The target is bS20, a bacterial protein of the small ribosomal subunit. The site is mostly helical, with lysines and arginines running alongside a patch of aliphatic side chains, and the binder is an antibody Fv.

Target sequence: MRNRMNKSKMKTVIHKLDEAVAAGSSDEAKEALRKAISVVAKTASKGTIHKKNASRKISRLTKRVNAMTAAA

Starting Fv: VH: QVKLVQSGAEVKKPGASVKVSCKASGYNIIYYFMAWVRQAPGQGLEWIGEIYPRLGETNYAQKFQGRATMTADTSTSTVYMELSSLRSEDTAVYYCARRAIFRRYMDVWGQGTTVTVSS VL: DIQMTQSPSSLSASVGDRVTITCQASQDIDDELNWYQQKPGKAPKLLIYYADFLESGVPSRFSGSGSGTDYTFTISSLQPEDIATYYCQQSDSDSWTFGGGTKVEIK

Modelled complex:
Amino acid sequence: MRNRMNKSKMKTVIHKLDEAVAAGSSDEAKEALRKAISVVAKTASKGTIHKKNASRKISRLTKRVNAMTAAA
Amino acid sequence: QVKLVQSGAEVKKPGASVKVSCKASGYNIIYYFMAWVRQAPGQGLEWIGEIYPRLGETNYAQKFQGRATMTADTSTSTVYMELSSLRSEDTAVYYCARRAIFRRYMDVWGQGTTVTVSS
Amino acid sequence: DIQMTQSPSSLSASVGDRVTITCQASQDIDDELNWYQQKPGKAPKLLIYYADFLESGVPSRFSGSGSGTDYTFTISSLQPEDIATYYCQQSDSDSWTFGGGTKVEIK
């Protein structure tokens, strides 16, 4: 657990994504998703999480944002 | 303020069904999952499943697949959990609990509904 | 389902003691591990999420650690109001599971 600061960055972008979704703004949710994907991918490149786990997290985030913005 | 208020206690006979309600206020239920967790007397917590009210998407623990049915009425901000073919071991307190879509933990809980199954 | 083995099932400690509770998952859960506190007659309350982040308003004497399959919950200095049952819960799979609980008492 060497990169608690990097985990905290992931937590922050995920929480901002929840906030954007709860506000009902498709544009804010898409932008927050882009930032979240970047942070998750960077966290995996630093070894804080395994790359397969990063891909699974990114897939979960993307699927939910797409479902919410498509149903708008 | 976010709040979950559940329906009152139920007493049922074996073989019956029970439907517990969970009314949400202070937020819009279409942007959150609602989970259900139960606790038998003197026992630990057991996750039953969850519903995503916007799409009606449900996910049940294997043990409850086929017996539990979760539904939502977005016009009344209410989620329901129905458990069929009741047995005495279904006697428990049933909790609803909210989670944000991307946060994998339950942050707001209802007060619980006691369901007693006795002959 | 992912099995969560929590130990001990109960413990007694003095005010001021360091209390440690462990959970072992049957497979790697990628830090998707939460800790809840439940007092008698009350709903559970989230204390720690994603293995080691404190929920807002939770006192700093509570902490979590661990990775992979092995996770630890610590109360650095036990207080009388910490009498409760504590549960770990994995959220890595689509079917969430709780540990068996640890009842903490003051002796």

All structures and binding outcomes here are computational estimates, and none has been measured. Numbering runs sequentially along each chain rather than following an antibody scheme. Binder residues are marked heavy or light, and unmarked residues belong to the target.

At the start, heavy CDR-H3 lies against Leu17, Asp18, Leu61 and Arg64, while acidic light-chain residues pair with Lys7, Arg56 and Lys57. Each variant is compared with the baseline, meaning the best design up to that point.

Bearing glutamate in place of light Asp92, the binder is predicted to bind with about the same strength. Both side chains in this CDR-L3 position form a salt bridge with Arg56, and the backbone hydrogen bond to Arg60 persists. The extra methylene appears to add little, and the baseline stays.

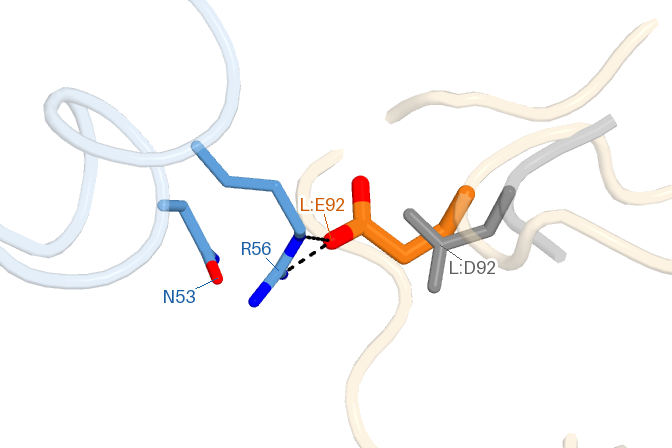
Glutamate in place of light Asp92 near Asn53 and Arg56, with the old side chain gray, the new one orange and target residues blue. The close-ups each come from a single predicted structure, whose polar contacts are dashed; the text goes by what most predictions agree on, which may be fewer bonds.

With arginine in place of heavy Tyr52, the modelled complex is less tight than the baseline. The CDR-H2 tyrosine only grazes Arg64. Arginine hydrogen-bonds to that residue's backbone, but it also puts positive charge beside the side chain, and heavy Arg99 now sits nearby too. Repulsion plausibly outweighs the new bond, so tyrosine stays.

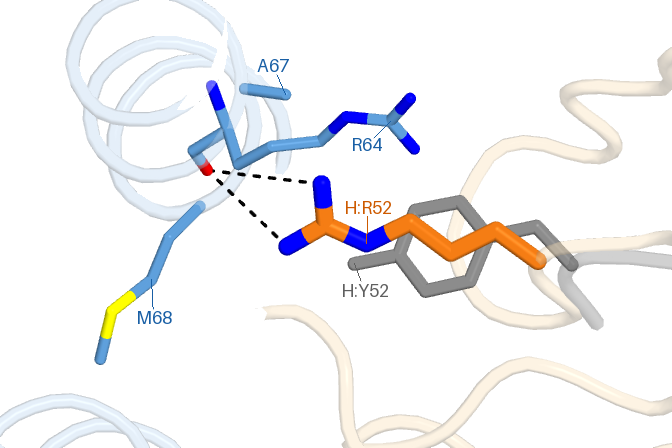
Arginine in place of heavy Tyr52, with Arg64, Ala67 and Met68.

The predicted effect of leucine in place of heavy Ile101 is that binding gets stronger. Either residue lies against Arg64 and makes a backbone hydrogen bond to Asp18. The difference shows next door, where heavy Phe102 gains contact with Val21 and Val65. Moving the side-chain branch away from the backbone may let CDR-H3 settle further into the hydrophobic patch. This variant becomes the baseline.

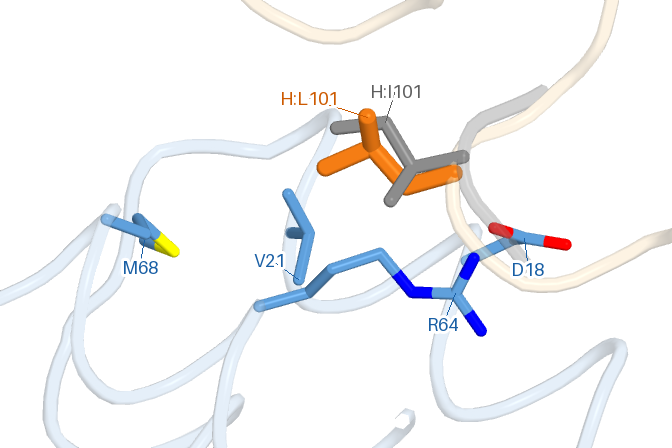
Leucine in place of heavy Ile101, with Asp18, Val21, Arg64 and Met68.

Bearing phenylalanine in place of heavy Tyr32, isoleucine in place of heavy Phe102 and tyrosine in place of light Asp92, the binder is predicted to bind more strongly. Heavy Phe32 meets Ala22, where tyrosine had no consistent contact. Heavy Ile102 keeps most of the old ring's partners, giving up Val65 and reaching Ile14. Light Tyr92 trades the Arg56 salt bridge for packing against that residue and a hydrogen bond to Asn53.

Nearby, heavy Leu101 picks up Val21 but loses its bond to Asp18, and heavy Arg54 bonds to the backbone of Ala67 and Ala70. Better nonpolar fit is a reasonable reading, though no single substitution can take the credit. All three carry forward.

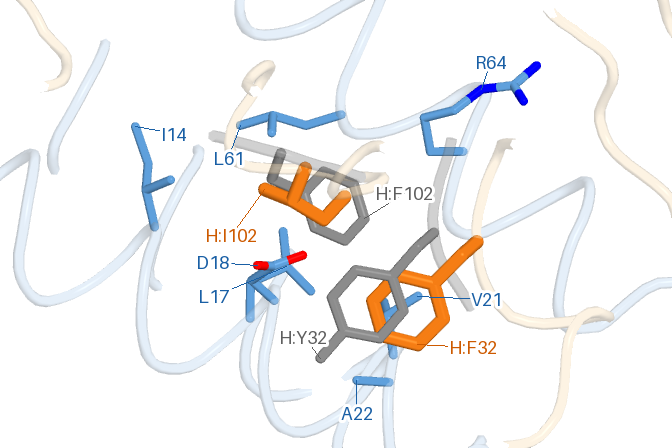
Isoleucine in place of heavy Phe102 and phenylalanine in place of heavy Tyr32, with Ile14, Leu17, Asp18, Val21, Ala22, Leu61 and Arg64.

With serine in place of light Asp30, the modelled complex is about as tight as the baseline. This CDR-L1 residue loses its salt bridges to Arg56 and Lys57 but gains a hydrogen bond to Asn53, while light Tyr50 adds contact with Lys7 and Met10. The gains may simply offset the losses. Aspartate is retained.

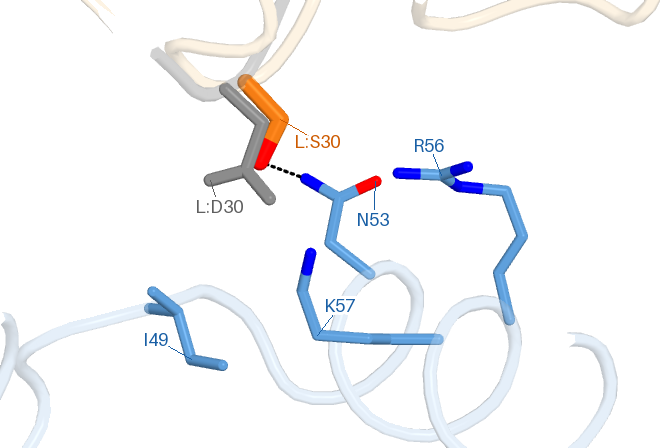
Serine in place of light Asp30, with Ile49, Asn53, Arg56 and Lys57.

The expected effect of threonine in place of heavy Ala100 is that binding gets stronger. Both residues only brush Asp18, and light Tyr92 actually loses hydrogen bonds to Asn53 and Arg56, so the contacts do not explain the gain. A small branched side chain might help shape CDR-H3. Threonine joins the baseline.

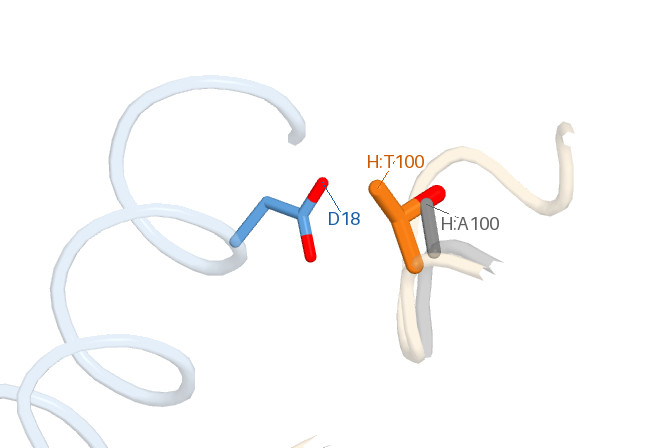
Threonine in place of heavy Ala100, with Asp18.

Bearing tyrosine in place of heavy Phe33, the binder is expected to bind less strongly. The CDR-H1 ring still rests against Arg64, and its new hydroxyl adds a hydrogen bond there. Light Tyr92 regains its bond to Asn53, but heavy Tyr31 loses Ala22. The hydroxyl may displace the loop or cost more to desolvate than it returns. Phenylalanine stays.

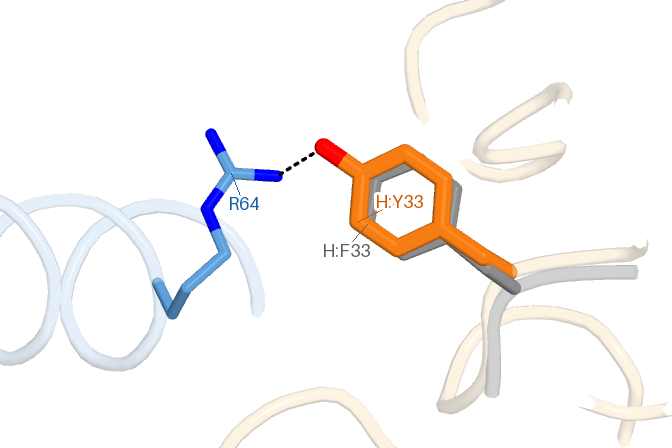
Tyrosine in place of heavy Phe33, with Arg64.

With aspartate in place of heavy Tyr52 and tyrosine in place of heavy Arg103, the complex is predicted to be far weaker than the baseline. The variant cannot be placed reliably on the target, so only the old contacts are informative. In the baseline, heavy Tyr52 rests on Ala67, while heavy Arg103 hydrogen-bonds to His15 and forms a salt bridge with Asp18. Losing that charge pair is a plausible cause, but the two substitutions cannot be separated. Neither is kept.

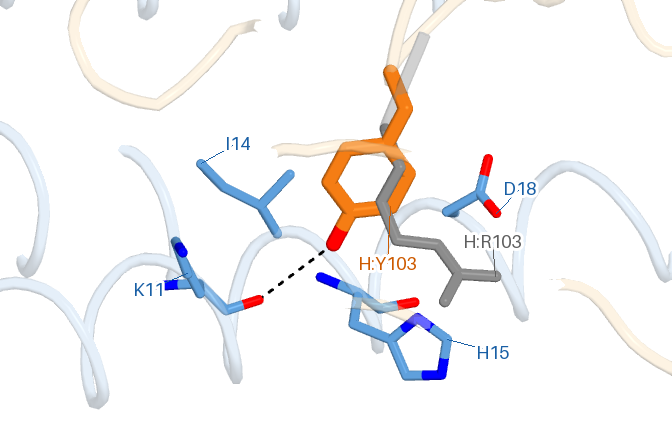
Tyrosine in place of heavy Arg103, with Lys11, Ile14, His15 and Asp18.

The predicted effect of lysine in place of heavy Ile102 is that binding gets much weaker. Isoleucine nestles among Ile14, Leu17, Val21 and Leu61 and also touches Asp18 and Arg64. With lysine, no trustworthy binding arrangement emerges. Phenylalanine and isoleucine both fit here, which suggests that the pocket needs a hydrophobic occupant and resists burying a charge. Isoleucine remains.

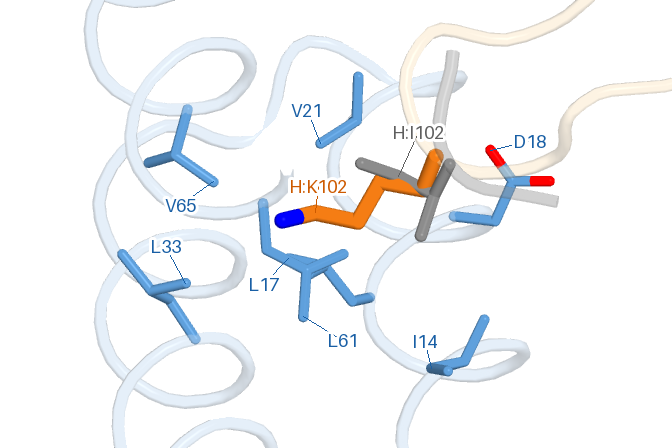
Lysine in place of heavy Ile102, overlaid on the earlier design's pose, with Ile14, Leu17, Asp18, Val21, Leu33, Leu61 and Val65.

Bearing isoleucine in place of heavy Leu55, the binder has essentially unchanged predicted strength. Leucine in this CDR-H2 position lies against Ala67, whereas isoleucine hardly reaches it, and light Tyr92 recovers its bond to Asn53. The Ala67 contact seems to be worth little. The baseline stands.

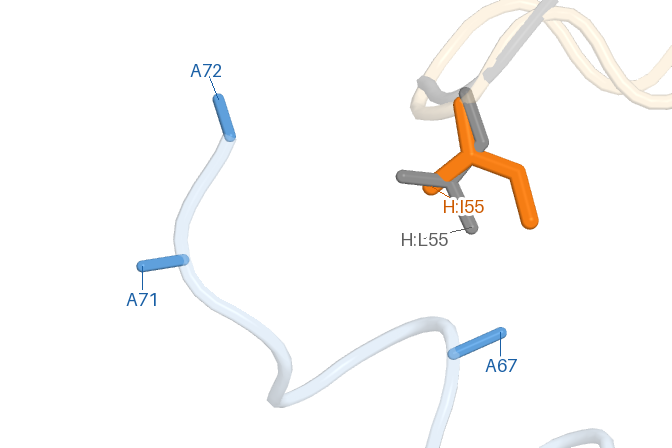
Isoleucine in place of heavy Leu55, with Ala67, Ala71 and Ala72.

With tryptophan in place of heavy Arg104, the modelled complex binds less tightly than the baseline. The arginine lies against Arg60 despite their shared charge. Tryptophan removes that pairing and contacts Ile14 instead, but heavy Ile102 loses Ile14 and heavy Glu57 loses its salt bridge to Arg64. The bulky ring probably disturbs the surrounding fit by more than new hydrogen bonds to Asp18 and Ala67 can repay. Arginine stays.

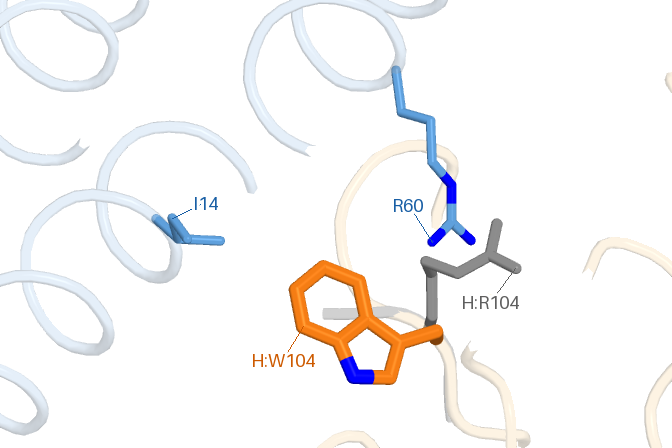
Tryptophan in place of heavy Arg104, with Ile14 and Arg60.

The computed effect of serine in place of light Asp94 is that binding gets neither stronger nor weaker. Aspartate only skims Arg60, and serine has no lasting contact with the target. Light Tyr92 loses its backbone bond to Arg60 at no evident cost. This part of CDR-L3 looks peripheral, and the substitution is not adopted.

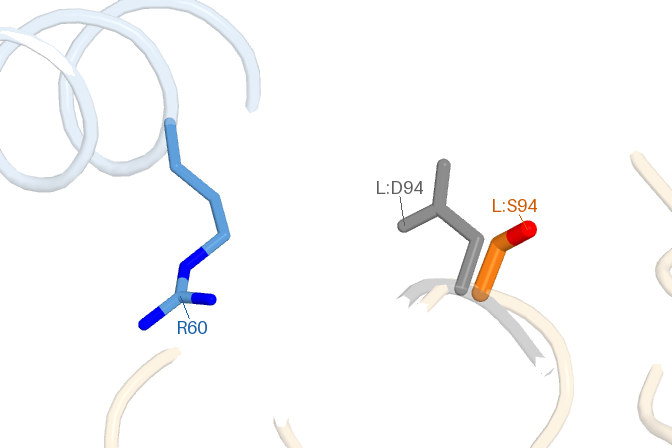
Serine in place of light Asp94, with Arg60.

Bearing tyrosine in place of heavy Phe32, lysine in place of heavy Arg54 and glycine in place of light Ser91, the binder is predicted to bind about as strongly as before. Either ring at heavy 32 touches Ala22. Heavy Lys54 bonds to the backbone of Met68 and Ala70, where arginine bonded to Ala67 and Ala70 and leaned on Met68. Light 91 stays marginal to Arg60. Each position keeps roughly its role, though opposing effects could be cancelling. None carries forward.

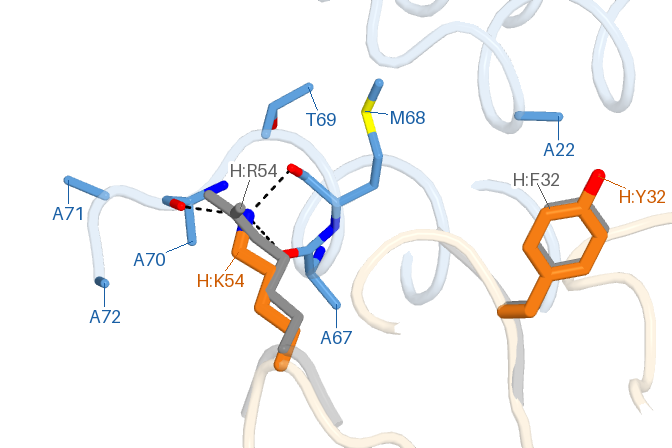
Lysine in place of heavy Arg54 and tyrosine in place of heavy Phe32, with Ala22 and the stretch from Ala67 to Ala72.

With leucine in place of heavy Arg99, the computed complex is less tight than the baseline. Neither residue touches the target consistently, yet the interface shifts. CDR-H3 gains hydrogen bonds to Asp18 and Arg64, while heavy Phe33 loses Arg64 and heavy Glu57 loses its salt bridges to Lys63 and Arg64. The arginine may help organize the loops from behind, and it is retained.

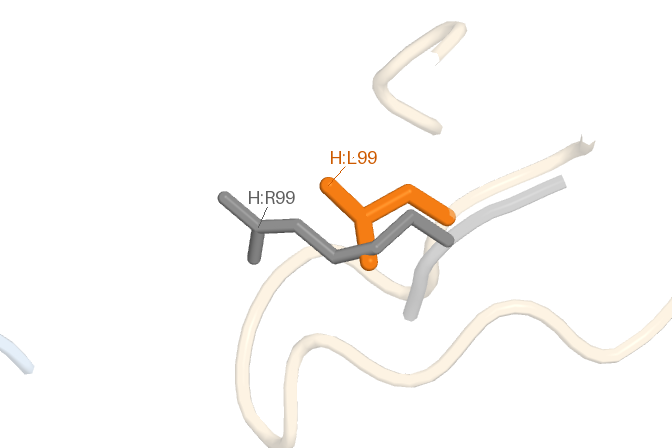
Leucine in place of heavy Arg99, with no target residue close enough to draw.

The expected effect of serine in place of heavy Tyr31 is little change in binding. The tyrosine spans Ala22, Ala23 and Gly24, while serine touches only Ala22. Heavy Arg54 exchanges its backbone bonds for simple contact with Ala67, and heavy Leu101 gains Arg64. A large ring seems optional at this edge, and the baseline is unchanged.

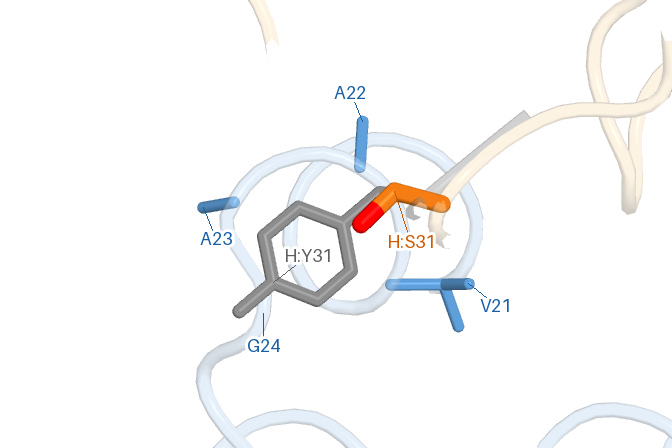
Serine in place of heavy Tyr31, with Val21, Ala22, Ala23 and Gly24.

Bearing asparagine in place of heavy Leu55 and glutamine in place of light Phe53, the binder is expected to bind more strongly. Heavy Asn55 has only glancing contact with Ala67. In CDR-L2, light Gln53 keeps Lys11 but gives up Lys7 and Ser8, and light Tyr92 again bonds to Asn53. Polar amides may suit these rim positions better than hydrophobic groups, although the contacts explain little and neither substitution is tested alone. Both enter the baseline.

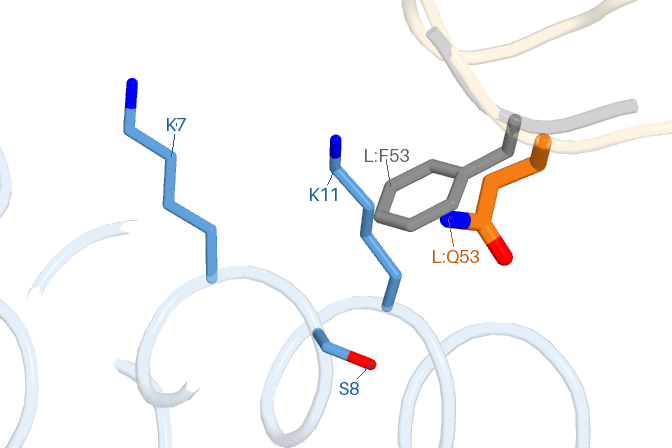
Glutamine in place of light Phe53, with Lys7, Ser8 and Lys11.

With leucine in place of heavy Thr100, the modelled complex binds less tightly than the baseline. Leucine presses against Asp18, which threonine only brushes. Since threonine outperforms both alanine and leucine, the position seems to suit a modest, polar side chain, and a larger hydrophobic one may crowd the carboxylate. Threonine stays.

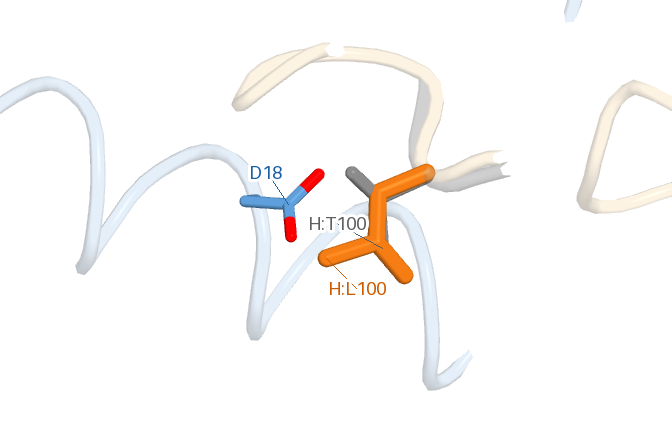
Leucine in place of heavy Thr100, with Asp18.

The best design overall carries heavy Phe32, Asn55, Thr100, Leu101 and Ile102, together with light Gln53 and Tyr92. Its interface is modelled with confidence, and its predicted binding is far stronger than that of the starting Fv.

Final Fv: VH: QVKLVQSGAEVKKPGASVKVSCKASGYNIIYFFMAWVRQAPGQGLEWIGEIYPRNGETNYAQKFQGRATMTADTSTSTVYMELSSLRSEDTAVYYCARRTLIRRYMDVWGQGTTVTVSS VL: DIQMTQSPSSLSASVGDRVTITCQASQDIDDELNWYQQKPGKAPKLLIYYADQLESGVPSRFSGSGSGTDYTFTISSLQPEDIATYYCQQSYSDSWTFGGGTKVEIK

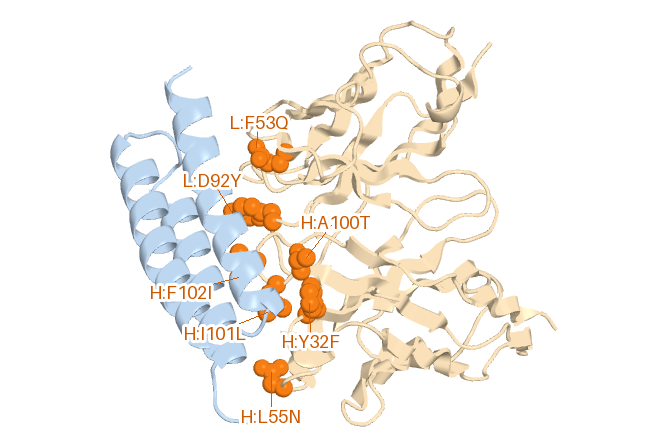
The final complex, with the target pale blue, the binder pale orange and side chains that differ from the start as orange spheres.

For this target, the predictions favor an interface centered on CDR-H3. That means a hydrophobic side chain at heavy 102 among Ile14, Leu17, Val21 and Leu61, leucine at heavy 101 beside Val21, and threonine at heavy 100. Arginine at heavy 103 complements His15 and Asp18, though its contribution is not isolated. Around this core, the preferred design has heavy Phe33 against Arg64, heavy Glu57 paired with Lys63 and Arg64, and acidic light-chain residues facing Lys7, Lys11, Arg56, Lys57 and Arg60. Light 30 and 94 and heavy 31 each tolerate serine, and amides at heavy 55 and light 53 are favored as a pair.

The predictions argue against lysine in the hydrophobic pocket, arginine at heavy 52 beside Arg64, a hydroxyl on the heavy 33 ring, and large hydrophobic replacements at heavy 99, 100 or 104. Several of these add a hydrogen bond or remove an apparent repulsion and still weaken predicted binding, so check what a substitution does to its neighbors as well as what it gains for itself.